# Substitutions in an antibody Fv modelled against a bacterial toxin

Target toxin: MADYKFTEKAERDLEDIIDYTFQQWGATQTHTYLDGLEARGQLLADNPDLGTKRENLSEELLSFPYESHILYYMRQPHGITIVRVLHQSMDPVKHL

Starting Fv: VH: QVQLEQSGAEVKKPGSSVKVSCKASGPTSRFDSISWVRQAPGQGLEWMGRIYPNPGVANYAQKFQGRVTFTADKSTATSYMELRSLKSEDTAVYYCARIPMFLSPRRMSVWGLGTTVTVSS VL: DIVMTQSPLSLPVIPGEPASISCRSSQSLLDSYGYNYLDWYLQKPGQSPQLLIYLASNRASGVPDRFSGSGSGTDFTLTISRVEAEDVGVYYCLQSFQISAKTFGGGTKLEIK

A model of the two together, with the target as the first chain:
Amino acid sequence: MADYKFTEKAERDLEDIIDYTFQQWGATQTHTYLDGLEARGQLLADNPDLGTKRENLSEELLSFPYESHILYYMRQPHGITIVRVLHQSMDPVKHL
Amino acid sequence: QVQLEQSGAEVKKPGSSVKVSCKASGPTSRFDSISWVRQAPGQGLEWMGRIYPNPGVANYAQKFQGRVTFTADKSTATSYMELRSLKSEDTAVYYCARIPMFLSPRRMSVWGLGTTVTVSS
Amino acid sequence: DIVMTQSPLSLPVIPGEPASISCRSSQSLLDSYGYNYLDWYLQKPGQSPQLLIYLASNRASGVPDRFSGSGSGTDFTLTISRVEAEDVGVYYCLQSFQISAKTFGGGTKLEIK
């Protein structure tokens, strides 16, 4: 059974997103975002090759969109590790 | 290991309130959530709702809307469930369960031992 | 709210034999990605509930492989391939499809004959 987990950087990325989402749009939008993220995380853990290879950043890095963000992740023996969650407008070269 | 320690048994009169605590210990994230589930004697499990202690947002099952309040004290890693206007049918064991934010699966995988609340005249 | 219906209410078994527990939902629990938001919990006598299966078919950590979950949409089954004495307890399904309304089934008591 495939699992997903977050690095400390990805956790901090998500913490900022949660705080911002709650502040701007309230509880319902925040819960919706988090539940959708669970589904997307499980999907990528089960099907890592759905992501786009980001060879220009790192040879083993993959990315996949979620809402207004992009999940950056790497394959693991038992699933994936999400290494960053960045807004789609951010330059990954500057922020990875 | 995450562990959840709940407050002790309570005996209450109808019309009063009860507040049950649930203290987390071990490696946790401030974004982990707590669900509250109760079980009346000889009955099944009943989901009461969920709180994200950060930012302090709760959702309640419709049956309990208006009678229950979830709160959290982040400095002590303790969540609370307060049930007001108690009736005899509120006699139950009340469980808290923790849902991790950053580990799969996001499910109630760590449970407290339960707090028995008895409502009698 | 989504209503969950379990059957049977009570399930006496002989150790070593298989067991099956059914759970039906009043609405589909299937999302657009093909995941069914149905979980299974076991409450052993005198204990807190424990997670067995999540997303219909995934075993939680430490759950023996004799437990399996199947089904999709509105019909779900928990199967124990060979019941052991330690499997005694009450089994609950839980729909986790709705964001703010989770619903347990009524429970199935598994007993040794």

The site was a largely helical surface running from Glu8 to Asp46, together with Met1 and a strand carrying Asp3, Tyr4 and Phe6. It mixed hydrophobic side chains, including Leu14, Ile18, Phe22 and Leu34, with acidic ones such as Glu15, Asp35 and Glu38.

Antibody residues carry the prefix H: (heavy chain) or L: (light chain) and are numbered sequentially along each chain; target residues have no prefix. All structures and binding effects described here were predicted by computation rather than measured. Each variant was built from, and compared with, the best design so far, initially the starting Fv.

## L:N58P

L:N58P was predicted to be harmless but brought no gain. Proline in CDR-L2 lay against Met1 as asparagine had, suggesting that this contact did not need an amide. Elsewhere, H:Met101 lost contact with Leu14. The substitution was not kept.

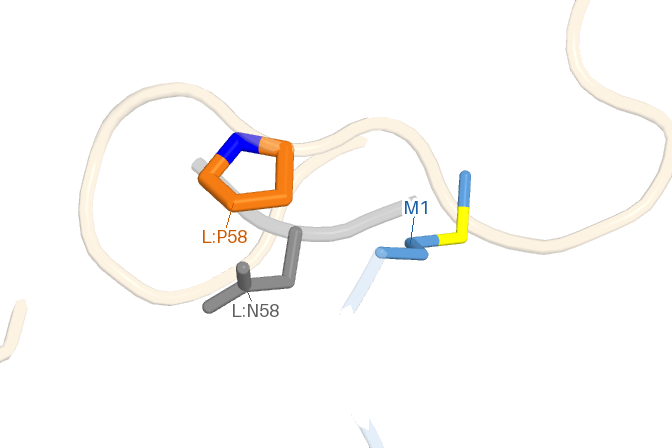
L:N58P beside Met1, with the old side chain in gray, the new one in orange and target residues in blue. These views use one predicted model apiece and draw its polar contacts as dashes; only those that persist from model to model count as bonds in the text.

## H:V57I

H:V57I left the ranking about the same and was not adopted. Valine in CDR-H2 touched Phe22, Ala27 and His31, and the longer isoleucine also reached Thr30. The extra carbon appeared to fit, while light-chain contacts showed both gains and losses.

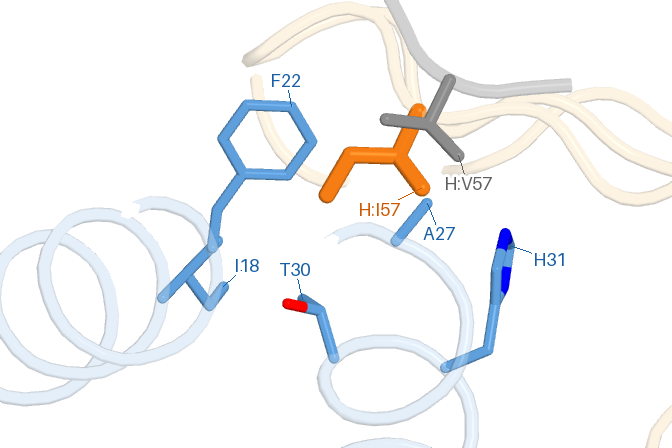
H:V57I with Phe22, Ala27, Thr30 and His31.

## H:R50F/F102V/R106N

H:R50F/F102V/R106N was predicted to bind much more weakly and was discarded. In CDR-H3, H:Phe102 had rested on Phe6, Glu11 and Leu14, and H:Arg106 had formed salt bridges with Asp35 and Glu38; H:Arg50 only grazed Asp35. Removing two positive charges near these acids may have been costly, but the variant could not be docked reliably.

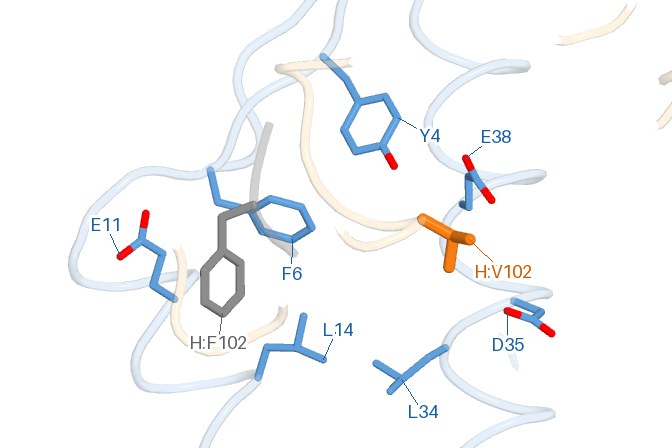
H:F102V overlaid on the earlier design's pose, near Phe6, Glu11 and Leu14.

## H:F102W and L:Y33W/Y37W

Combining H:F102W with L:Y33W/Y37W ranked far lower, and the starting Fv stayed in place. In CDR-L1, L:Tyr33 had contacted Arg40 and Leu43, whereas L:Tyr37 scarcely reached Ala39. Three bulkier rings may have crowded the interface, although no dependable model emerged to show this.

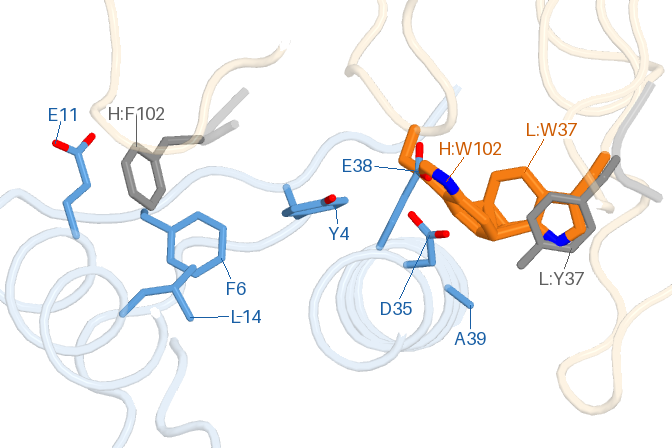
H:F102W and L:Y37W superimposed on the earlier design's pose, with Phe6, Glu11, Leu14 and Ala39.

## L:Y33R

L:Y33R was predicted to be harmful and was dropped. The tyrosine had hydrogen-bonded to Arg40 and lain against both Arg40 and Leu43. The new binding geometry was uncertain, but a positive charge would plausibly be repelled by Arg40.

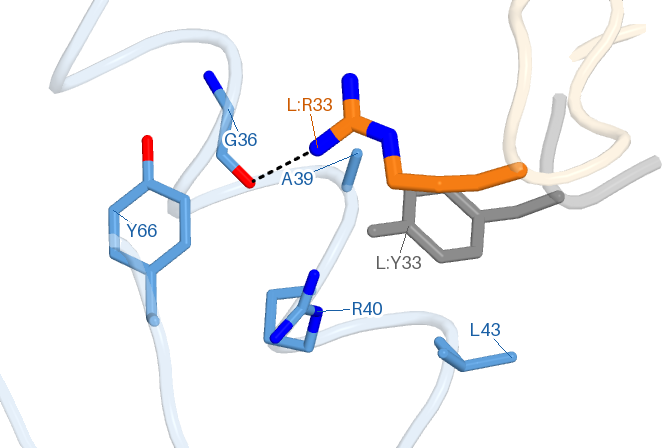
L:Y33R near Ala39, Arg40 and Leu43.

## L:Y33S

L:Y33S also ranked lower and was set aside, again without a trustworthy structure. Serine retains a hydroxyl but is probably too short to reproduce the tyrosine's contacts with Arg40 and Leu43. Charge repulsion was therefore unlikely to be the only way to weaken this position.

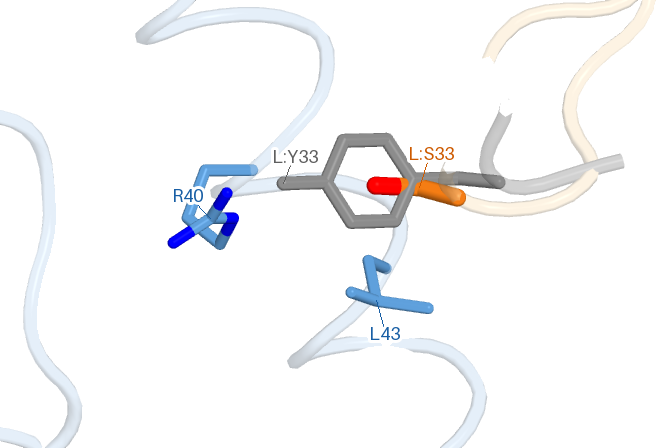
L:Y33S beside Arg40 and Leu43.

## H:N54K/M101F and L:Y33N

H:N54K/M101F with L:Y33N made little difference to predicted binding and was not retained. H:Lys54, like the asparagine before it, only brushed Asp19, and H:Phe101 kept the methionine's hydrophobic contacts with Leu14 and Leu34. L:Asn33 held Leu43 but lost Arg40, while H:Ser104 lost its contacts with Asp3 and Tyr4. L:Tyr33 was thus replaceable in this combination, possibly because another substitution compensated.

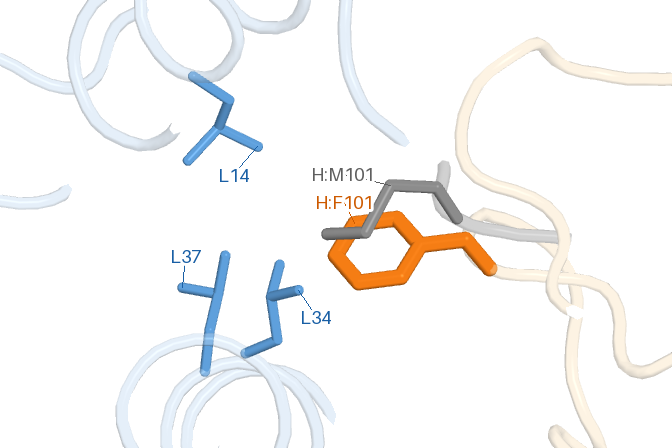
H:M101F with Leu14, Leu34 and Leu37.

## H:R30M/Y52E/R107L

The ranking fell sharply with H:R30M/Y52E/R107L, which was rejected. H:Arg30 in CDR-H1 and H:Arg107 in CDR-H3 had formed salt bridges with Glu15 and Glu38, respectively, and H:Tyr52 had covered His31 and Leu34. No reliable complex was obtained, but removing two positive charges and adding a negative one probably suited this acidic surface poorly.

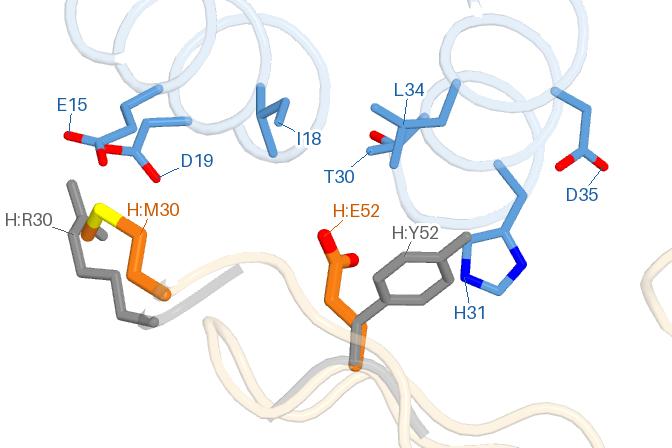
H:R30M/Y52E placed on the earlier design's pose, near Glu15, His31, Leu34 and Asp35.

## H:P55N

H:P55N was predicted to bind more weakly and was not pursued. The CDR-H2 proline had leaned on Phe22. A polar amide may be a poorer partner for this hydrophobic part of the target, though the variant's placement was too uncertain to confirm that.

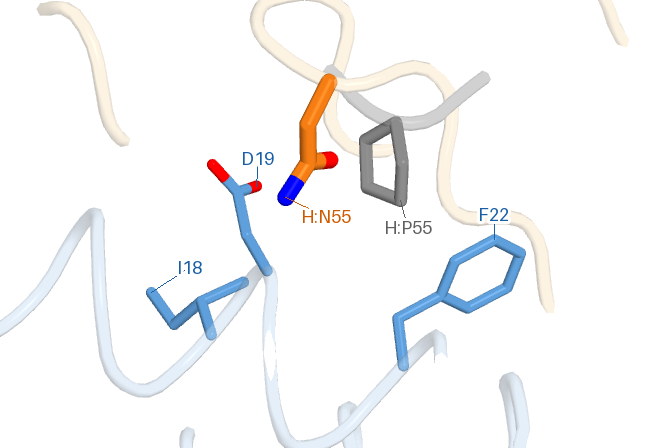
H:P55N near Ile18, Asp19 and Phe22.

## H:Y52G/R106Q and L:I99H

H:Y52G/R106Q together with L:I99H ranked much lower and was abandoned. Glycine removed the ring that had met His31 and Leu34, and glutamine lacked the charge for salt bridges to Asp35 and Glu38. Histidine replaced a nonpolar CDR-L3 contact with His31 and Thr32. With no credible pose, the loss could not be apportioned.

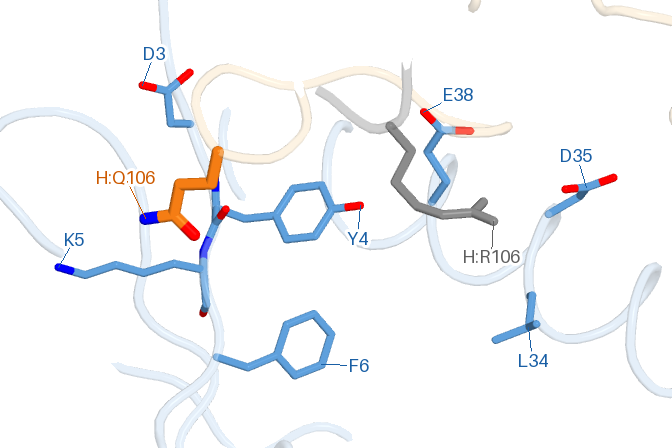
H:R106Q mapped onto the earlier design's pose, with Leu34, Asp35 and Glu38.

## H:F102L/S104T and L:Y35L

H:F102L/S104T plus L:Y35L was predicted to be harmful and was not kept. L:Tyr35 had hydrogen-bonded to Asp46 and the backbone of Gln42 and Leu43, which a leucine side chain cannot do. The heavy-chain substitutions altered residues that had contacted Phe6 and the Asp3–Tyr4 segment. Any of these could have contributed, and the resulting geometry was unresolved.

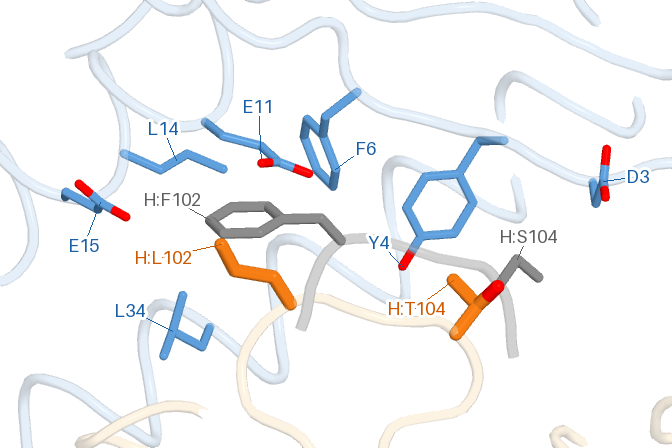
H:F102L/S104T near Asp3, Tyr4, Phe6, Glu11 and Leu14.

## H:R107H and L:Y33K/I99N

H:R107H with L:Y33K/I99N ranked lower than the starting Fv, which remained the best design so far. Histidine, being mostly neutral, would poorly replace the salt bridge to Glu38. Lysine would bring positive charge near Arg40, and asparagine a polar group where isoleucine had met His31 and Thr32. These explanations remained tentative without a reliable model.

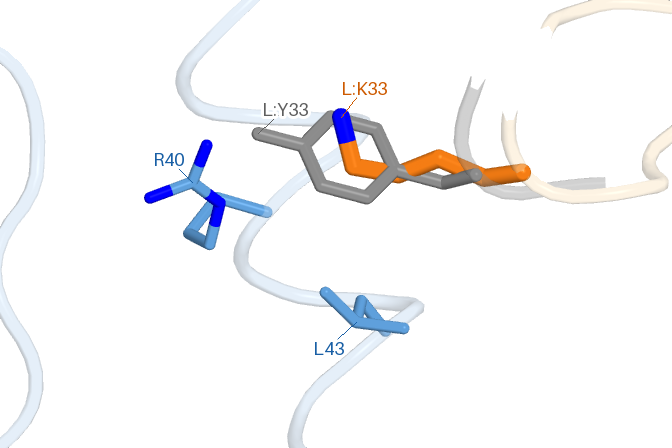
L:Y33K beside Arg40 and Leu43.

## H:P55F/V57I/M101F

H:P55F/V57I/M101F was predicted to bind much more tightly and became the best design so far. H:Phe55 lay against Glu15 and Ile18, whereas proline had touched Phe22. H:Ile57 kept Phe22 and Ala27, added Thr30 and met His31 through a backbone hydrogen bond. H:Phe101 retained Leu14 and Leu34 and gained a backbone hydrogen bond to Tyr4.

Nearby, H:Phe31 extended its contacts to Glu11 and Leu14, while H:Phe102 lost Leu14, and H:Asn59 and H:Ser104 each lost a hydrogen bond. Fuller coverage of the hydrophobic patch probably explained the gain. H:V57I alone and H:M101F in another combination had changed little, but H:P55F was never tested alone, so the credit belonged to the set.

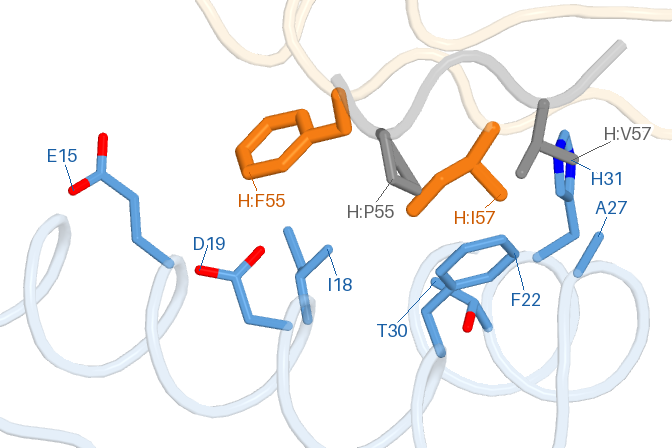
H:P55F/V57I with Glu15, Ile18, Phe22, Ala27, Thr30 and His31.

## H:F55L/F101L/F102L

A large drop in rank followed H:F55L/F101L/F102L, and the three phenylalanines were retained. H:Leu55 lost Glu15 and hardly reached Ile18. H:Leu101 kept Tyr4 and Leu34 but lost Leu14, whereas H:Leu102 preserved the contacts with Phe6 and Glu11. This pattern suggested that H:55 and H:101 needed reach as well as hydrophobicity, although neither substitution was isolated.

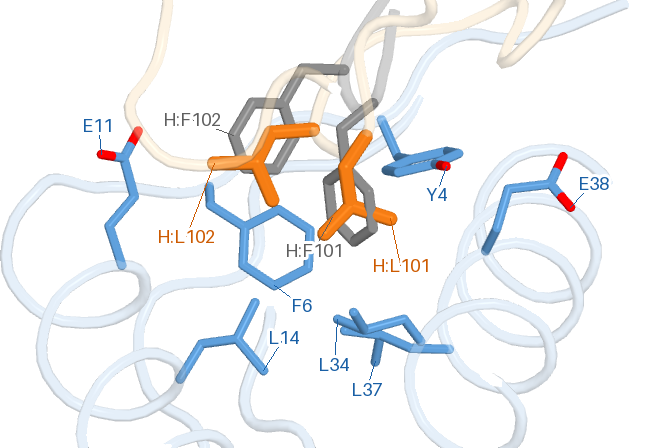
H:F101L/F102L among Tyr4, Phe6, Glu11, Leu14 and Leu34.

## H:R30T/I57K/F102S

H:R30T/I57K/F102S was predicted to be very harmful and was discarded. Threonine could not replace the arginine's salt bridges to Glu11 and Glu15, and lysine put a charge where isoleucine had met Phe22, Ala27 and Thr30. Serine removed the ring beside Phe6. The complex could not be modelled with confidence, leaving each contribution unknown.

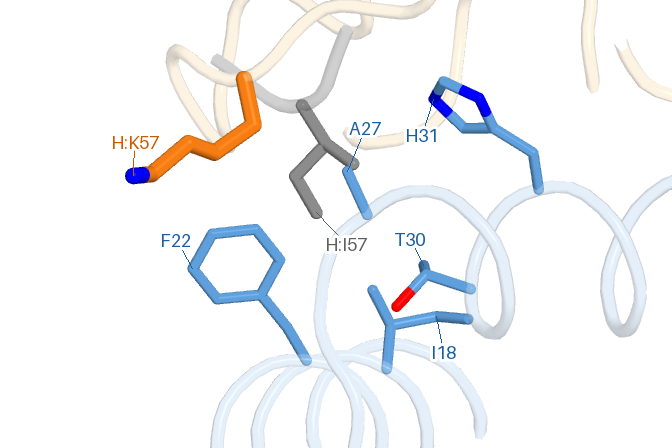
H:I57K near Phe22, Ala27, Thr30 and His31.

## H:F102G

H:F102G ranked higher and was carried forward as the best design so far. The ring's contacts with Phe6 and Glu11 disappeared, and the glycine backbone hydrogen-bonded to Glu38. H:Phe101 now touched Phe6, Leu14 and Glu38, giving up Leu34 and its bond to Tyr4. H:Pro105 gained Gln42, and H:Arg106 formed a salt bridge with Asp35 as L:Lys102 lost one.

Glycine's small size and flexibility may have let CDR-H3 settle differently against the target. The result also cautioned against blaming the earlier losses simply on removal of the H:Phe102 ring.

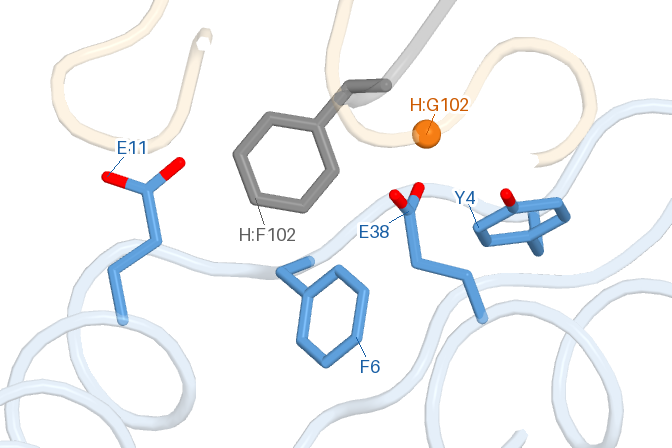
H:F102G with Tyr4, Phe6, Glu11 and Glu38.

## H:L103R

Predicted binding was essentially unchanged by H:L103R, which was not adopted. Leucine in CDR-H3 had only skimmed Asp3, Tyr4 and Glu38, and arginine skimmed the latter two without forming a salt bridge. H:Arg106 traded Asp35 for Tyr4, and H:Ser104 replaced H:Pro105 as a partner of Gln42. Added positive charge seemed to offer little at so marginal a position.

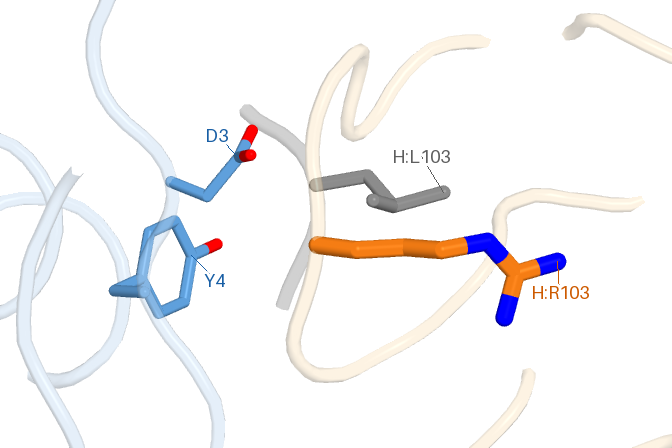
H:L103R near Asp3 and Tyr4.

## H:F101V and L:Y35W/Y37W

H:F101V combined with L:Y35W/Y37W was predicted to bind far more weakly and was rejected. Valine was probably too short to span Phe6, Leu14 and Glu38. Tryptophan at L:35 lacked the hydroxyl of a tyrosine that had bonded to Gln42, Leu43 and Asp46, and at L:37 it added bulk near Ala39. No dependable structure was available to separate these effects.

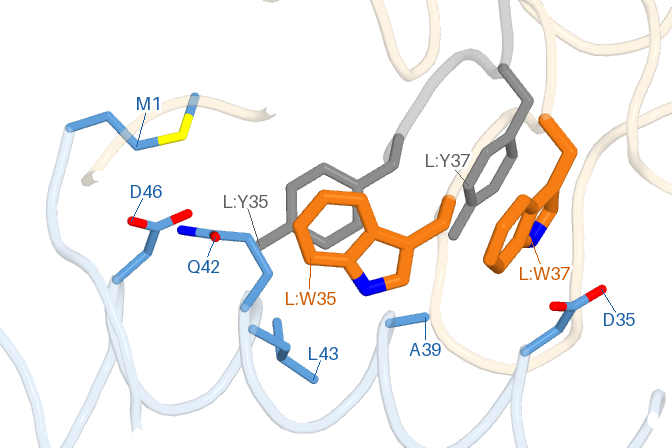
L:Y35W/Y37W with Ala39, Gln42, Leu43 and Asp46.

## Final design and interface preferences

The best design overall carried H:P55F/V57I/M101F/F102G and an unchanged light chain. It ranked far higher than the starting Fv, and its interface was predicted with confidence.

Final Fv: VH: QVQLEQSGAEVKKPGSSVKVSCKASGPTSRFDSISWVRQAPGQGLEWMGRIYPNFGIANYAQKFQGRVTFTADKSTATSYMELRSLKSEDTAVYYCARIPFGLSPRRMSVWGLGTTVTVSS VL: DIVMTQSPLSLPVIPGEPASISCRSSQSLLDSYGYNYLDWYLQKPGQSPQLLIYLASNRASGVPDRFSGSGSGTDFTLTISRVEAEDVGVYYCLQSFQISAKTFGGGTKLEIK

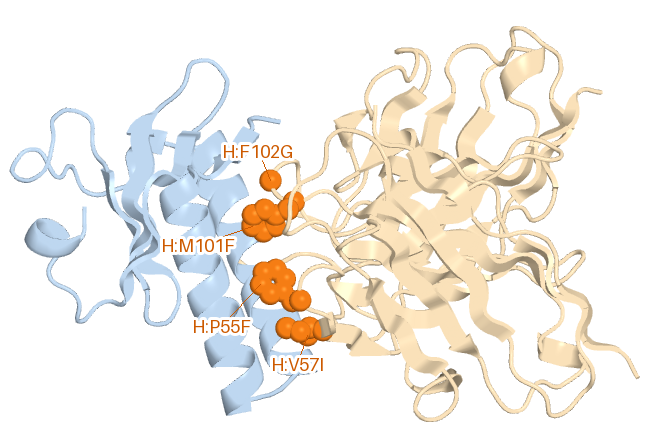
The final complex, with the target in pale blue, the binder in pale orange and side chains that differ from the start as orange spheres.

The predictions favored broad hydrophobic coverage of Phe6, Leu14, Ile18, Phe22 and Leu34. Aromatic rings at H:31, H:52, H:55 and H:101 supplied most of it, with a branched nonpolar side chain at H:57. At H:102, glycine was preferred to phenylalanine once H:P55F/V57I/M101F was in place.

Around this patch, the favored design paired H:Arg30 with Glu8, Glu11 and Glu15, and H:Arg50 and H:Arg106 with Asp35. In the light chain, L:Tyr33 and L:Tyr35 combined ring contacts with hydrogen bonds along the Arg40–Asp46 stretch, and L:Ile99 covered His31 and Thr32.

Single substitutions argued against arginine or serine at L:33 and asparagine at H:55. Less directly, the combined variants disfavored removing the arginines that faced acidic residues, shrinking the rings at H:52, H:55 and H:101, replacing L:Tyr35, and introducing several tryptophans at once.